The antibody Fv covered a mostly helical surface of a MarR family protein from Alphaproteobacteria. One part was formed by the N-terminal helix and the loop after it, the other by a helix later in the chain that carried several acidic side chains. Nothing here was measured at the bench: every structure and every effect came from prediction.

The target sequence was: MSLISHWNTRMDAARAGTEFVDIRPADMRVFGNLRGRSVRLSAIHKEMSFSRQAAQQAVDRLVKHGMLEVTLDPNSKRDKLVSITEKGHRWRSIAADQIRQIETEIADVIGDDAKEELRSALTSLLQATQK

The starting Fv was: VH: QVQLQQSGADLVRPGASVKLSCTASGFDIISYKMHWVKQRPEQGLEWIGRIVAFYGAIKYAPKFQDKATLTADTSSNTAYLQLSSLTSEDTAVYYCGRGPAPDSWGQGTTLTVSS VL: DIVMTQSQKLMSTSVGDRVSITCKASQIVDSRVAWYQQKPGQSPKPLIYLASFRYTGVPDRFTGSGSGTDFTLTINNVQSDDLADYFCLQYRTTPFTFGAGTKLELK

Backbone model:
């Protein structure tokens, strides 16, 4: 099992025993890519390389689970504004805690200094792809 | 359905060693932290340690550092607690649990150390 | 080690009452506190994690509150089925440590 696959499984496992247990992993990845923001539906499918229909379906399922709410853009009858609900923010708290748990485990294995070097290197690489 | 099935009650002599098992169903132990907890009536609940099977990363409470050995076998989905140099102080119920804090507990294994 | 102090060893109450069980940490544990219910001969049952979040299947009459060092488990409308020992756990810093427990009994 690769590190990325394991970490994805660990994030999926954070839903166990919670009100979020029945949300699909793929839909939760869509939710996570909102990064706590209100966004247009068109921005979602563009940023994540989803078809417009697949993005709509993921958002619809997240609305059904109470994670998102949607309003019509008054300036565009085809586009929608997607916002995170209070329930959605509760999940963000649980997810943040799971990420901190994983970071602590990494530090236990390789040390605090090496973990921070890894985080810094990955951040620099990501920034290079964006500019 | 999530379950942690622990090995049965054991009666052992002082000085011996014992290996307690905790077999998971409904989830893979590689995806969770697995904990061991000791319970005695007068001493309450004591955290022994935890293992992250994916890394083989183990933390022990200092009190148990020289008493307990945690291992895991991901192929059998089983976590183990080995206790060495047993004394009457090791007589207790031992629980396994999963999660950041235990969110599922095994049924417990009663260990009795008696001459 | 972080000491988790449950100052009340035994609490007597009546059905329908509201009971608050406290747990004080000797150091800041942020919100990494869990609460457990244990009945005689049974393993602990999880109630609360992250100080205030209920596990699935836990009745709404159980609520957790607090942050930092002072934590409270509140049972509203106590039922006879709620007779048990209640333990807090801090899981911020190893070794993880439990409170000594509070036994809840009916008058």
């Amino acid at each position: 099992m690769s590190l990325i696959s394991h970490w994805n499984t660990r994030m999926d496992a954070a839903r166990a025993g919670t009100e979020f247990v029945d949300i699909r992993p793929a839909d939760m990845r869509v939710f996570g890519n909102l990064r706590g923001r209100s966004v247009r539906l068109s921005a979602i499918h563009k940023e994540m390389s989803f078809s417009r229909q697949a993005a709509q379906q993921a958002v619809d399922r997240l609305v059904k689970h109470g994670m998102l709410e949607v309003t019509l853009d008054p300036n565009s009858k085809r586009d929608k504004l997607v916002s995170i609900t209070e329930k959605g923010h509760r999940w963000r708290s649980i997810a943040a805690d799971q990420i901190r748990q994983i970071e602590t485990e990494i530090a236990d294995v390789i040390g605090d200094d090496a973990k921070e070097e890894l985080r810094s290197a990955l951040t620099s690489l990501l920034q290079a792809t964006q500019k | 359905q999530v379950q942690l099935q622990q090995s049965g009650a054991d009666l052992v002599r002082p000085g011996a060693s014992v290996k307690l098992s905790c077999t998971a169903s409904g989830f893979d132990i590689i995806s969770y932290k697995m904990h061991w907890v000791k319970q005695r009536p007068e001493q309450g609940l004591e955290w022994i340690g935890r293992i992250v099977a994916f890394y083989g990363a183990i933390k022990y409470a200092p009190k148990f550092q020289d008493k307990a050995t945690l291992t895991a076998d991901t192929s059998s989905n089983t976590a183990y607690l080995q206790l060495s140099s047993l004394t009457s102080e090791d007589t207790a119920v031992y629980y396994c649990g999963r999660g950041p804090a235990p969110d599922s507990w095994g049924q417990g294994t009663t260990l009795t150390v008696s001459s | 080690d972080i000491v988790m102090t449950q100052s009340q060893k035994l609490m007597s109450t009546s059905v329908g009452d509201r009971v608050s069980i406290t747990c004080k940490a000797s150091q800041i544990v942020d919100s990494r506190v869990a609460w457990y219910q244990q009945k005689p001969g049974q393993s602990p049952k999880p109630l609360i994690y992250l100080a205030s979040f209920r596990y699935t299947g836990v009745p709404d009459r159980f609520t957790g509150s607090g942050s930092g060092t002072d934590f409270t488990l509140t049972i509203n409308n106590v039922q006879s089925d709620d007779l048990a020992d209640y333990f807090c756990l801090q899981y911020r810093t190893t070794p993880f440590t439990f409170g000594a427990g509070t036994k809840l009994e009916l008058k």

Numbering runs sequentially along each chain. Antibody residues are marked VH or VL, and residues without a chain label belong to the target. At the outset, VH F54 lay against M1, L3 and H6, while VH Y55 hydrogen-bonded to W7. VH K33, VH R50 and VH K59 faced the acidic pair E105 and D108. The light chain covered R90, I94 and D97 and reached the loop at G17 and T18. Each mutant was made from, and compared with, the best design so far, its parent.

VH P100L, in CDR-H3, was predicted to be deleterious. The proline had only grazed Q98 and Q101, and the mutant could not be placed reliably on the target, leaving no new contacts to inspect. Proline restricts the backbone, so the loss may have had to do with how this particular loop sequence held its shape. The starting design remained the parent.

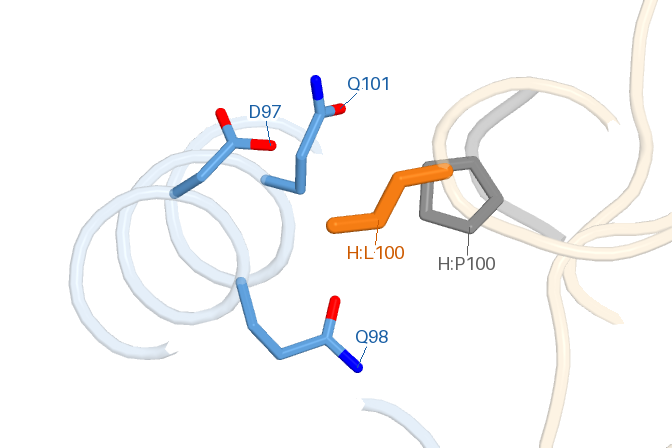
VH P100L beside target D97, Q98 and Q101, with the old side chain in gray, the new one in orange and target residues in blue. Each close-up shows one of several predicted models, with close polar atoms joined by dashes; the text goes by what most predictions agree on, which may be fewer bonds.

The double mutant VH I30L/F54L was predicted to be strongly deleterious and was dropped. VH I30 had made only glancing contact with M1 and H6, whereas VH F54 had rested on M1, L3 and H6 together. No dependable binding mode emerged for the mutant. Leucine is hydrophobic but lacks the broad, flat face of phenylalanine, which made the lost ring a plausible cause, although the two changes were not separated.

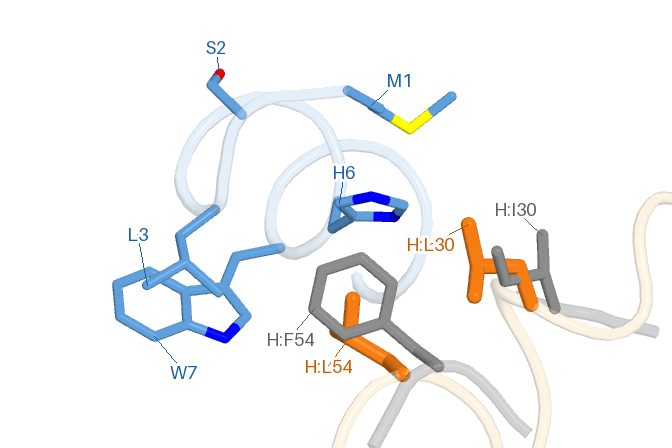
VH I30L/F54L with target M1, S2, L3, H6 and W7.

For VL R32Q/Y55R the predicted effect was beneficial, and this mutant became the parent. VL R32 had formed a salt bridge with D97, but it had also put a positive charge close to R100. Glutamine still engaged D97, now through a hydrogen bond, without that repulsion. In CDR-L2, VL Y55 had leaned on G17; the arginine only brushed A16 and G17, while neighbouring VL T56 gained packing against G17. Relief of the charge conflict was an attractive explanation, though this pair alone could not establish it.

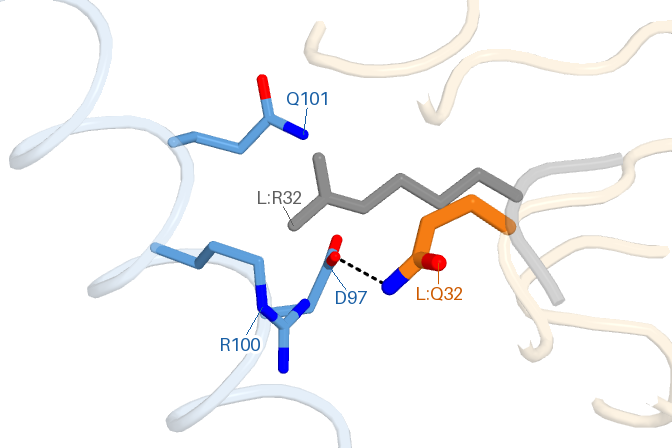
VL R32Q near target D97, R100 and Q101.

VL F53R came next and was predicted to be strongly deleterious. The phenylalanine had packed against R90 and I94, and with arginine in its place the complex could no longer be modelled with confidence. An aromatic ring suits both an isoleucine and the long side chain of an arginine. The change probably gave up that fit while also bringing a like charge up to R90. It was not kept.

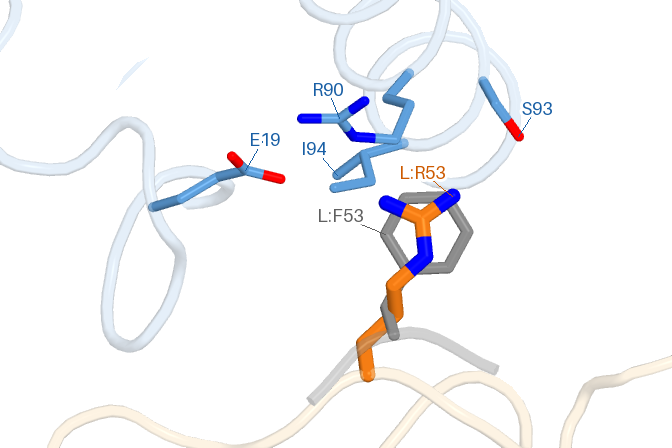
VL F53R among target E19, R90, S93 and I94.

VH K33S, in CDR-H1, was predicted to be beneficial and was carried forward. The contacts did not explain why. The lysine had hydrogen-bonded to Q101, formed a salt bridge with E105 and packed against both, whereas serine scarcely reached R10 and E105. The salt bridge from VH K59 to D108 also disappeared, along with two hydrogen bonds from VL T56 to the target loop. Perhaps confining and desolvating a long, charged side chain had cost more than its interactions returned.

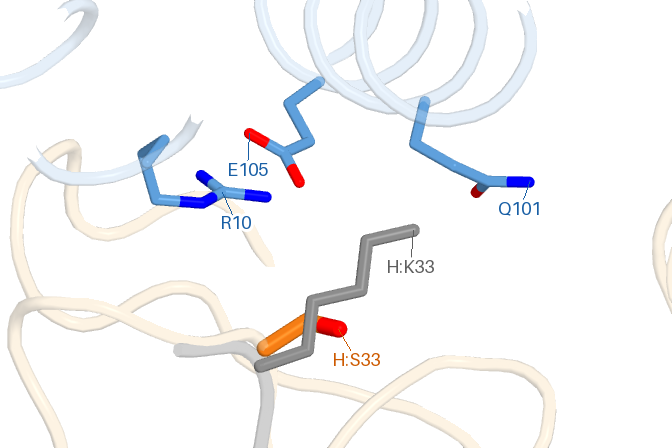
VH K33S with target R10, Q101 and E105.

With VH Y32D/K59Y, the prediction was strongly deleterious, so the parent stood. VH Y32 had packed against A13, and the aspartate instead formed a salt bridge with R10. At VH 59, tyrosine made as little contact with D108 as lysine had. The Fv shifted on the target, with VL Q32 losing its packing against R100 and VL L50 its packing against I94. The new ion pair apparently did not make up for the disturbance, but neither change could be blamed individually.

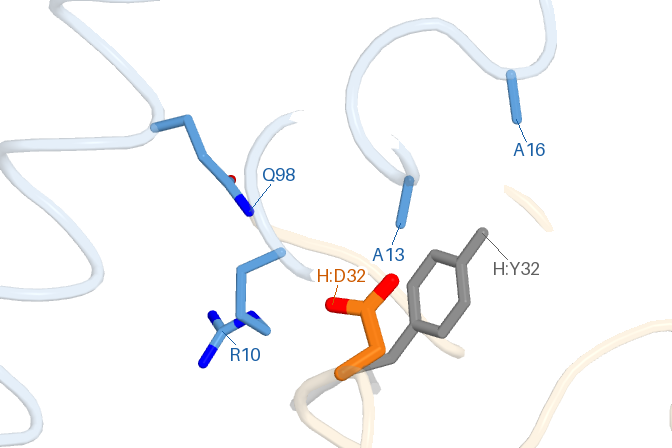
VH Y32D alongside target R10, A13, A16 and Q98.

The framework change VL Y49N was predicted to be deleterious and was set aside. Tyrosine had lain against I94, and the shorter, polar asparagine found no consistent partner. VL F53 gained contact with S93 and VL T56 recovered two hydrogen bonds to the loop, while VL Q32 lost its packing against R100. The net loss suggested that covering the hydrophobic I94 mattered, even when the covering residue lay outside the CDRs.

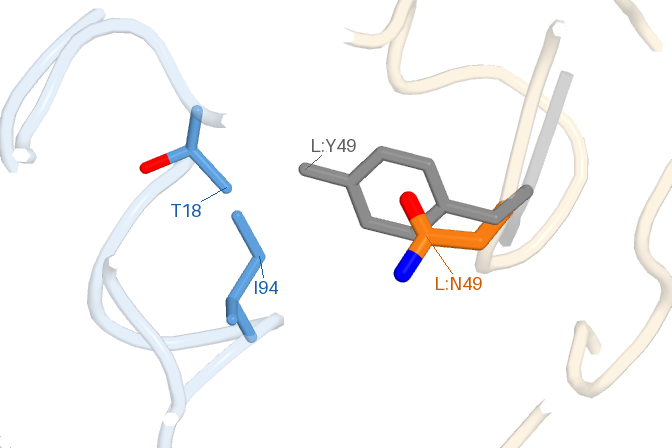
VL Y49N next to target T18 and I94.

VL F53N was predicted to be deleterious. Where the ring had packed against R90 and I94, asparagine merely skimmed R90. VL Y49 picked up T18 and VL T56 regained a backbone hydrogen bond with G17, but VL Q32 again came away from R100. Because an uncharged replacement also did harm, repulsion was unlikely to be the whole story for the earlier arginine; the ring itself seemed to contribute. The parent kept its phenylalanine.

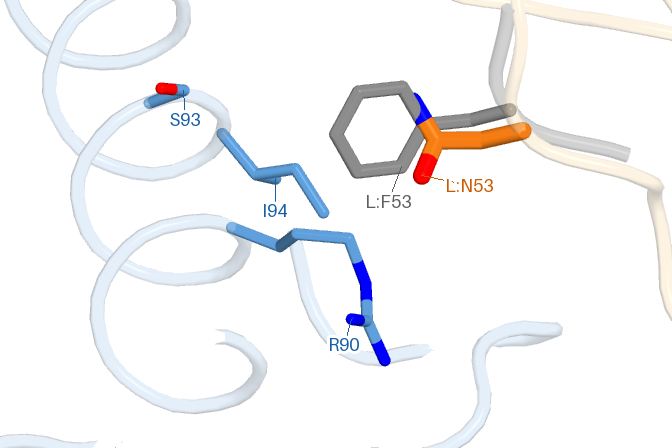
VL F53N with target R90, S93 and I94.

Combining VH K59R with VL F53Y was predicted to be neutral, and neither change was retained. The arginine packed against D108 and formed a salt bridge with it, where lysine had hardly made contact. The tyrosine preserved the packing against R90 and I94 and added both contact and a hydrogen bond with S93. Elsewhere, VH A57 met E105 and VL Q32 lost its packing against R100. The result was consistent with a need for an aromatic ring at VL 53. The added polar bonds brought no net gain, possibly because they replaced similar bonds to water.

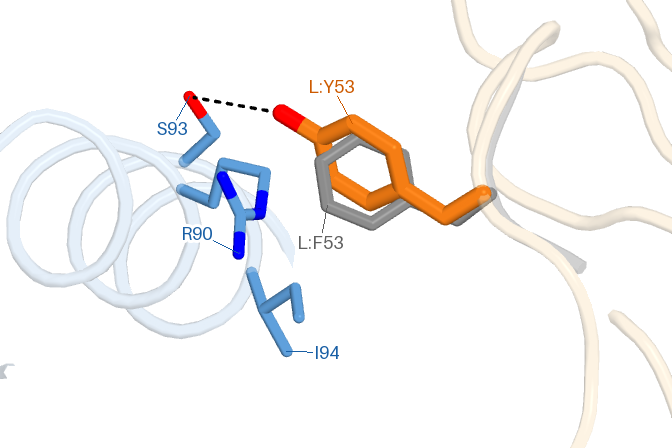
VL F53Y with target R90, S93 and I94.

The reversion VL R55Y was also neutral in the prediction, and arginine stayed in the parent. In this background neither side chain held a steady contact with the target. That indifference pointed to VL R32Q as the likely source of the gain from VL R32Q/Y55R, with the caveat that VH K33S had been added in between.

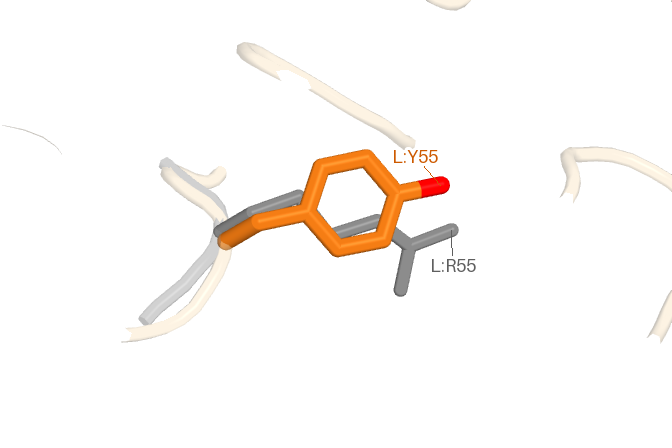
VL R55Y, with no target residue near enough to be drawn.

VH P100L/A101P was predicted to be beneficial and became the new parent. VH P100 had by now been packing against Q101; leucine kept that packing and added a hydrogen bond to Q101 through its backbone. Neither alanine nor proline at VH 101 made a lasting target contact. Further off, VL F53 gained packing against S93 and VH Y55 lost it against V109. Replacing proline frees a backbone NH, and a new proline one position along may have supplied the rigidity that the loop would otherwise have lost. This would fit the poor showing of VH P100L alone, although that mutant had a different parent and VH A101P was never tried by itself.

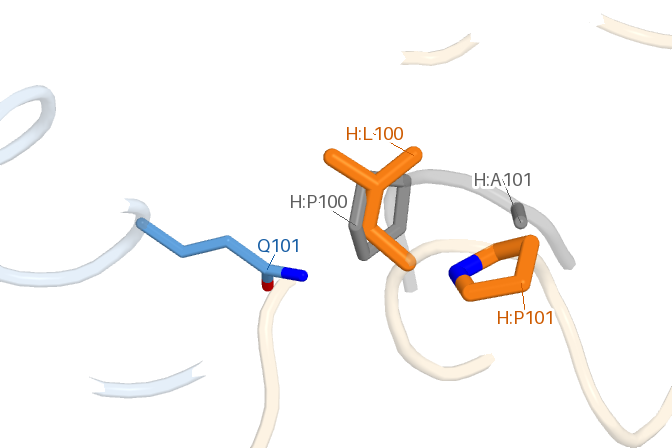
VH P100L/A101P beside target Q101.

The pair VH Y32L/L100V was predicted to be deleterious and went no further. Leucine at VH 32 packed against A13 as tyrosine had. Valine at VH 100 still touched Q101, but the backbone hydrogen bond moved to Q98, and Q101 took up one from VL Y91. Packing against S93 passed from VL F53 to VL L50. A beta-branched valine may have altered the loop's geometry, but these exchanges gave no clear account of the loss or of which change caused it.

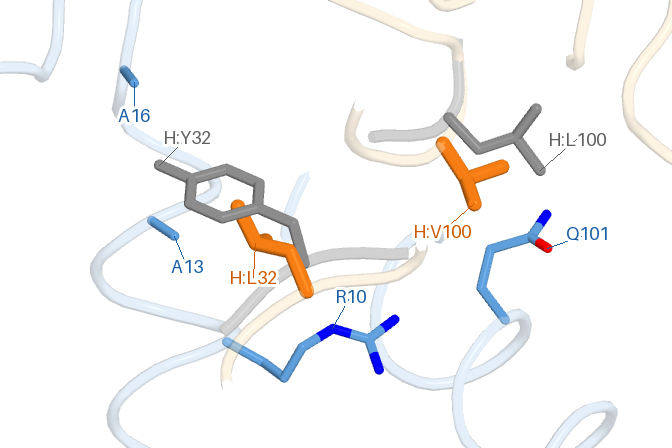
VH Y32L/L100V with target R10, A13, A16 and Q101.

On its own, VH Y32V was predicted to be neutral, leaving the parent unchanged. The tyrosine's packing against A13 gave way to faint contact with R10 and A13, so a large ring was evidently dispensable here. This made VH L100V the more likely culprit in the preceding mutant, though valine and leucine at VH 32 need not behave alike.

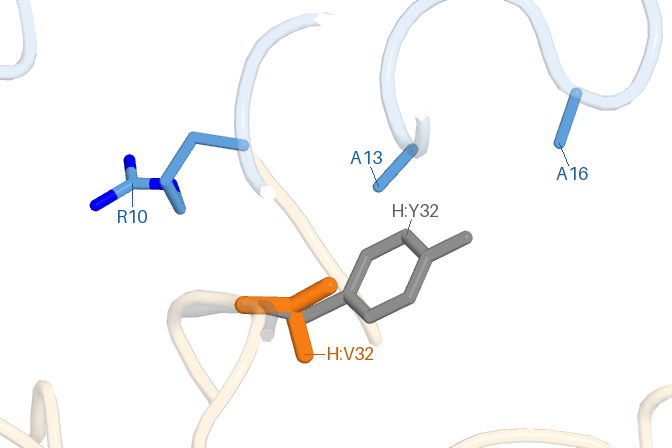
VH Y32V near target R10, A13 and A16.

For VH S31N/V52Y the predicted outcome was deleterious, and the mutant was discarded. VH S31 had lightly touched T9, R10 and A13, whereas asparagine packed against H6 and hydrogen-bonded to it. Tyrosine at VH 52 kept the valine's contact with E105 and added packing and hydrogen bonds with H6 and R10. Meanwhile VH Y55 lost its packing against L3 and H6, gaining contact with V109 and a hydrogen bond to E105. One reading was that the larger side chains crowded around H6 and displaced a neighbour from a more valuable position.

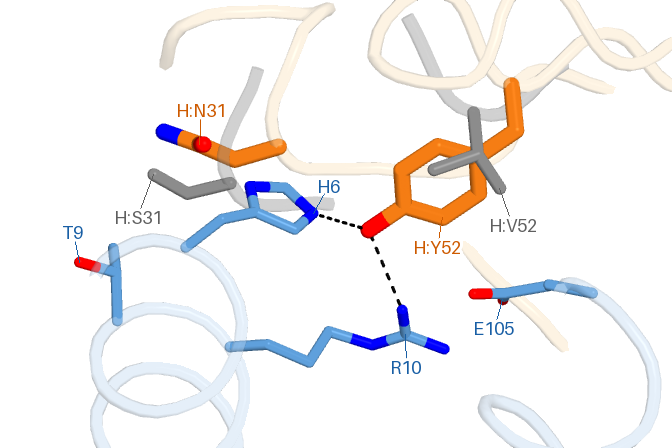
VH S31N/V52Y among target H6, T9, R10 and E105.

The best design overall therefore combined VH K33S/P100L/A101P with VL R32Q/Y55R. It was predicted to be far better than the starting Fv, and its interface was modelled with confidence.

Its sequence was: VH: QVQLQQSGADLVRPGASVKLSCTASGFDIISYSMHWVKQRPEQGLEWIGRIVAFYGAIKYAPKFQDKATLTADTSSNTAYLQLSSLTSEDTAVYYCGRGLPPDSWGQGTTLTVSS VL: DIVMTQSQKLMSTSVGDRVSITCKASQIVDSQVAWYQQKPGQSPKPLIYLASFRRTGVPDRFTGSGSGTDFTLTINNVQSDDLADYFCLQYRTTPFTFGAGTKLELK

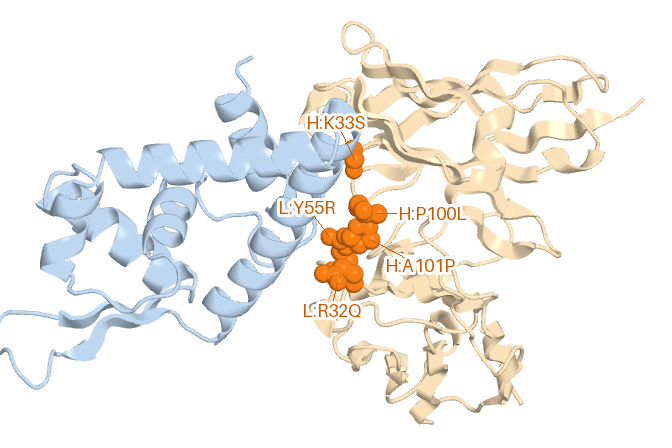
The whole final complex, with the target in pale blue, the Fv in pale orange and side chains that differ from the start as orange spheres.

Taken together, the predictions favored aromatic and hydrophobic cover on two patches of this target. At the N-terminus, VH F54 and VH Y55 between them covered M1, L3 and H6, with the tyrosine also hydrogen-bonding to W7. Around I94 sat VL Y49, VL L50 and a ring at VL 53, where phenylalanine served and tyrosine appeared acceptable. Along the acidic helix, the preferred design had an uncharged hydrogen-bonding residue at VL 32 for D97, a small side chain at VH 33, and leucine followed by proline at VH 100 and 101 opposite Q101. It retained a compact VH V52 against E105, as well as two contacts never tested by substitution, VH R50 with D108 and VL T56 with the backbone of G17 and T18. VL 55 accepted either residue tried, and VH 32 tolerated valine. The predictions argued against positive charge at VL 53 beside R90, and probably at VL 32 beside R100, against trading the rings on either patch for smaller residues, and against extra salt bridges or hydrogen bonds that came at the expense of existing packing.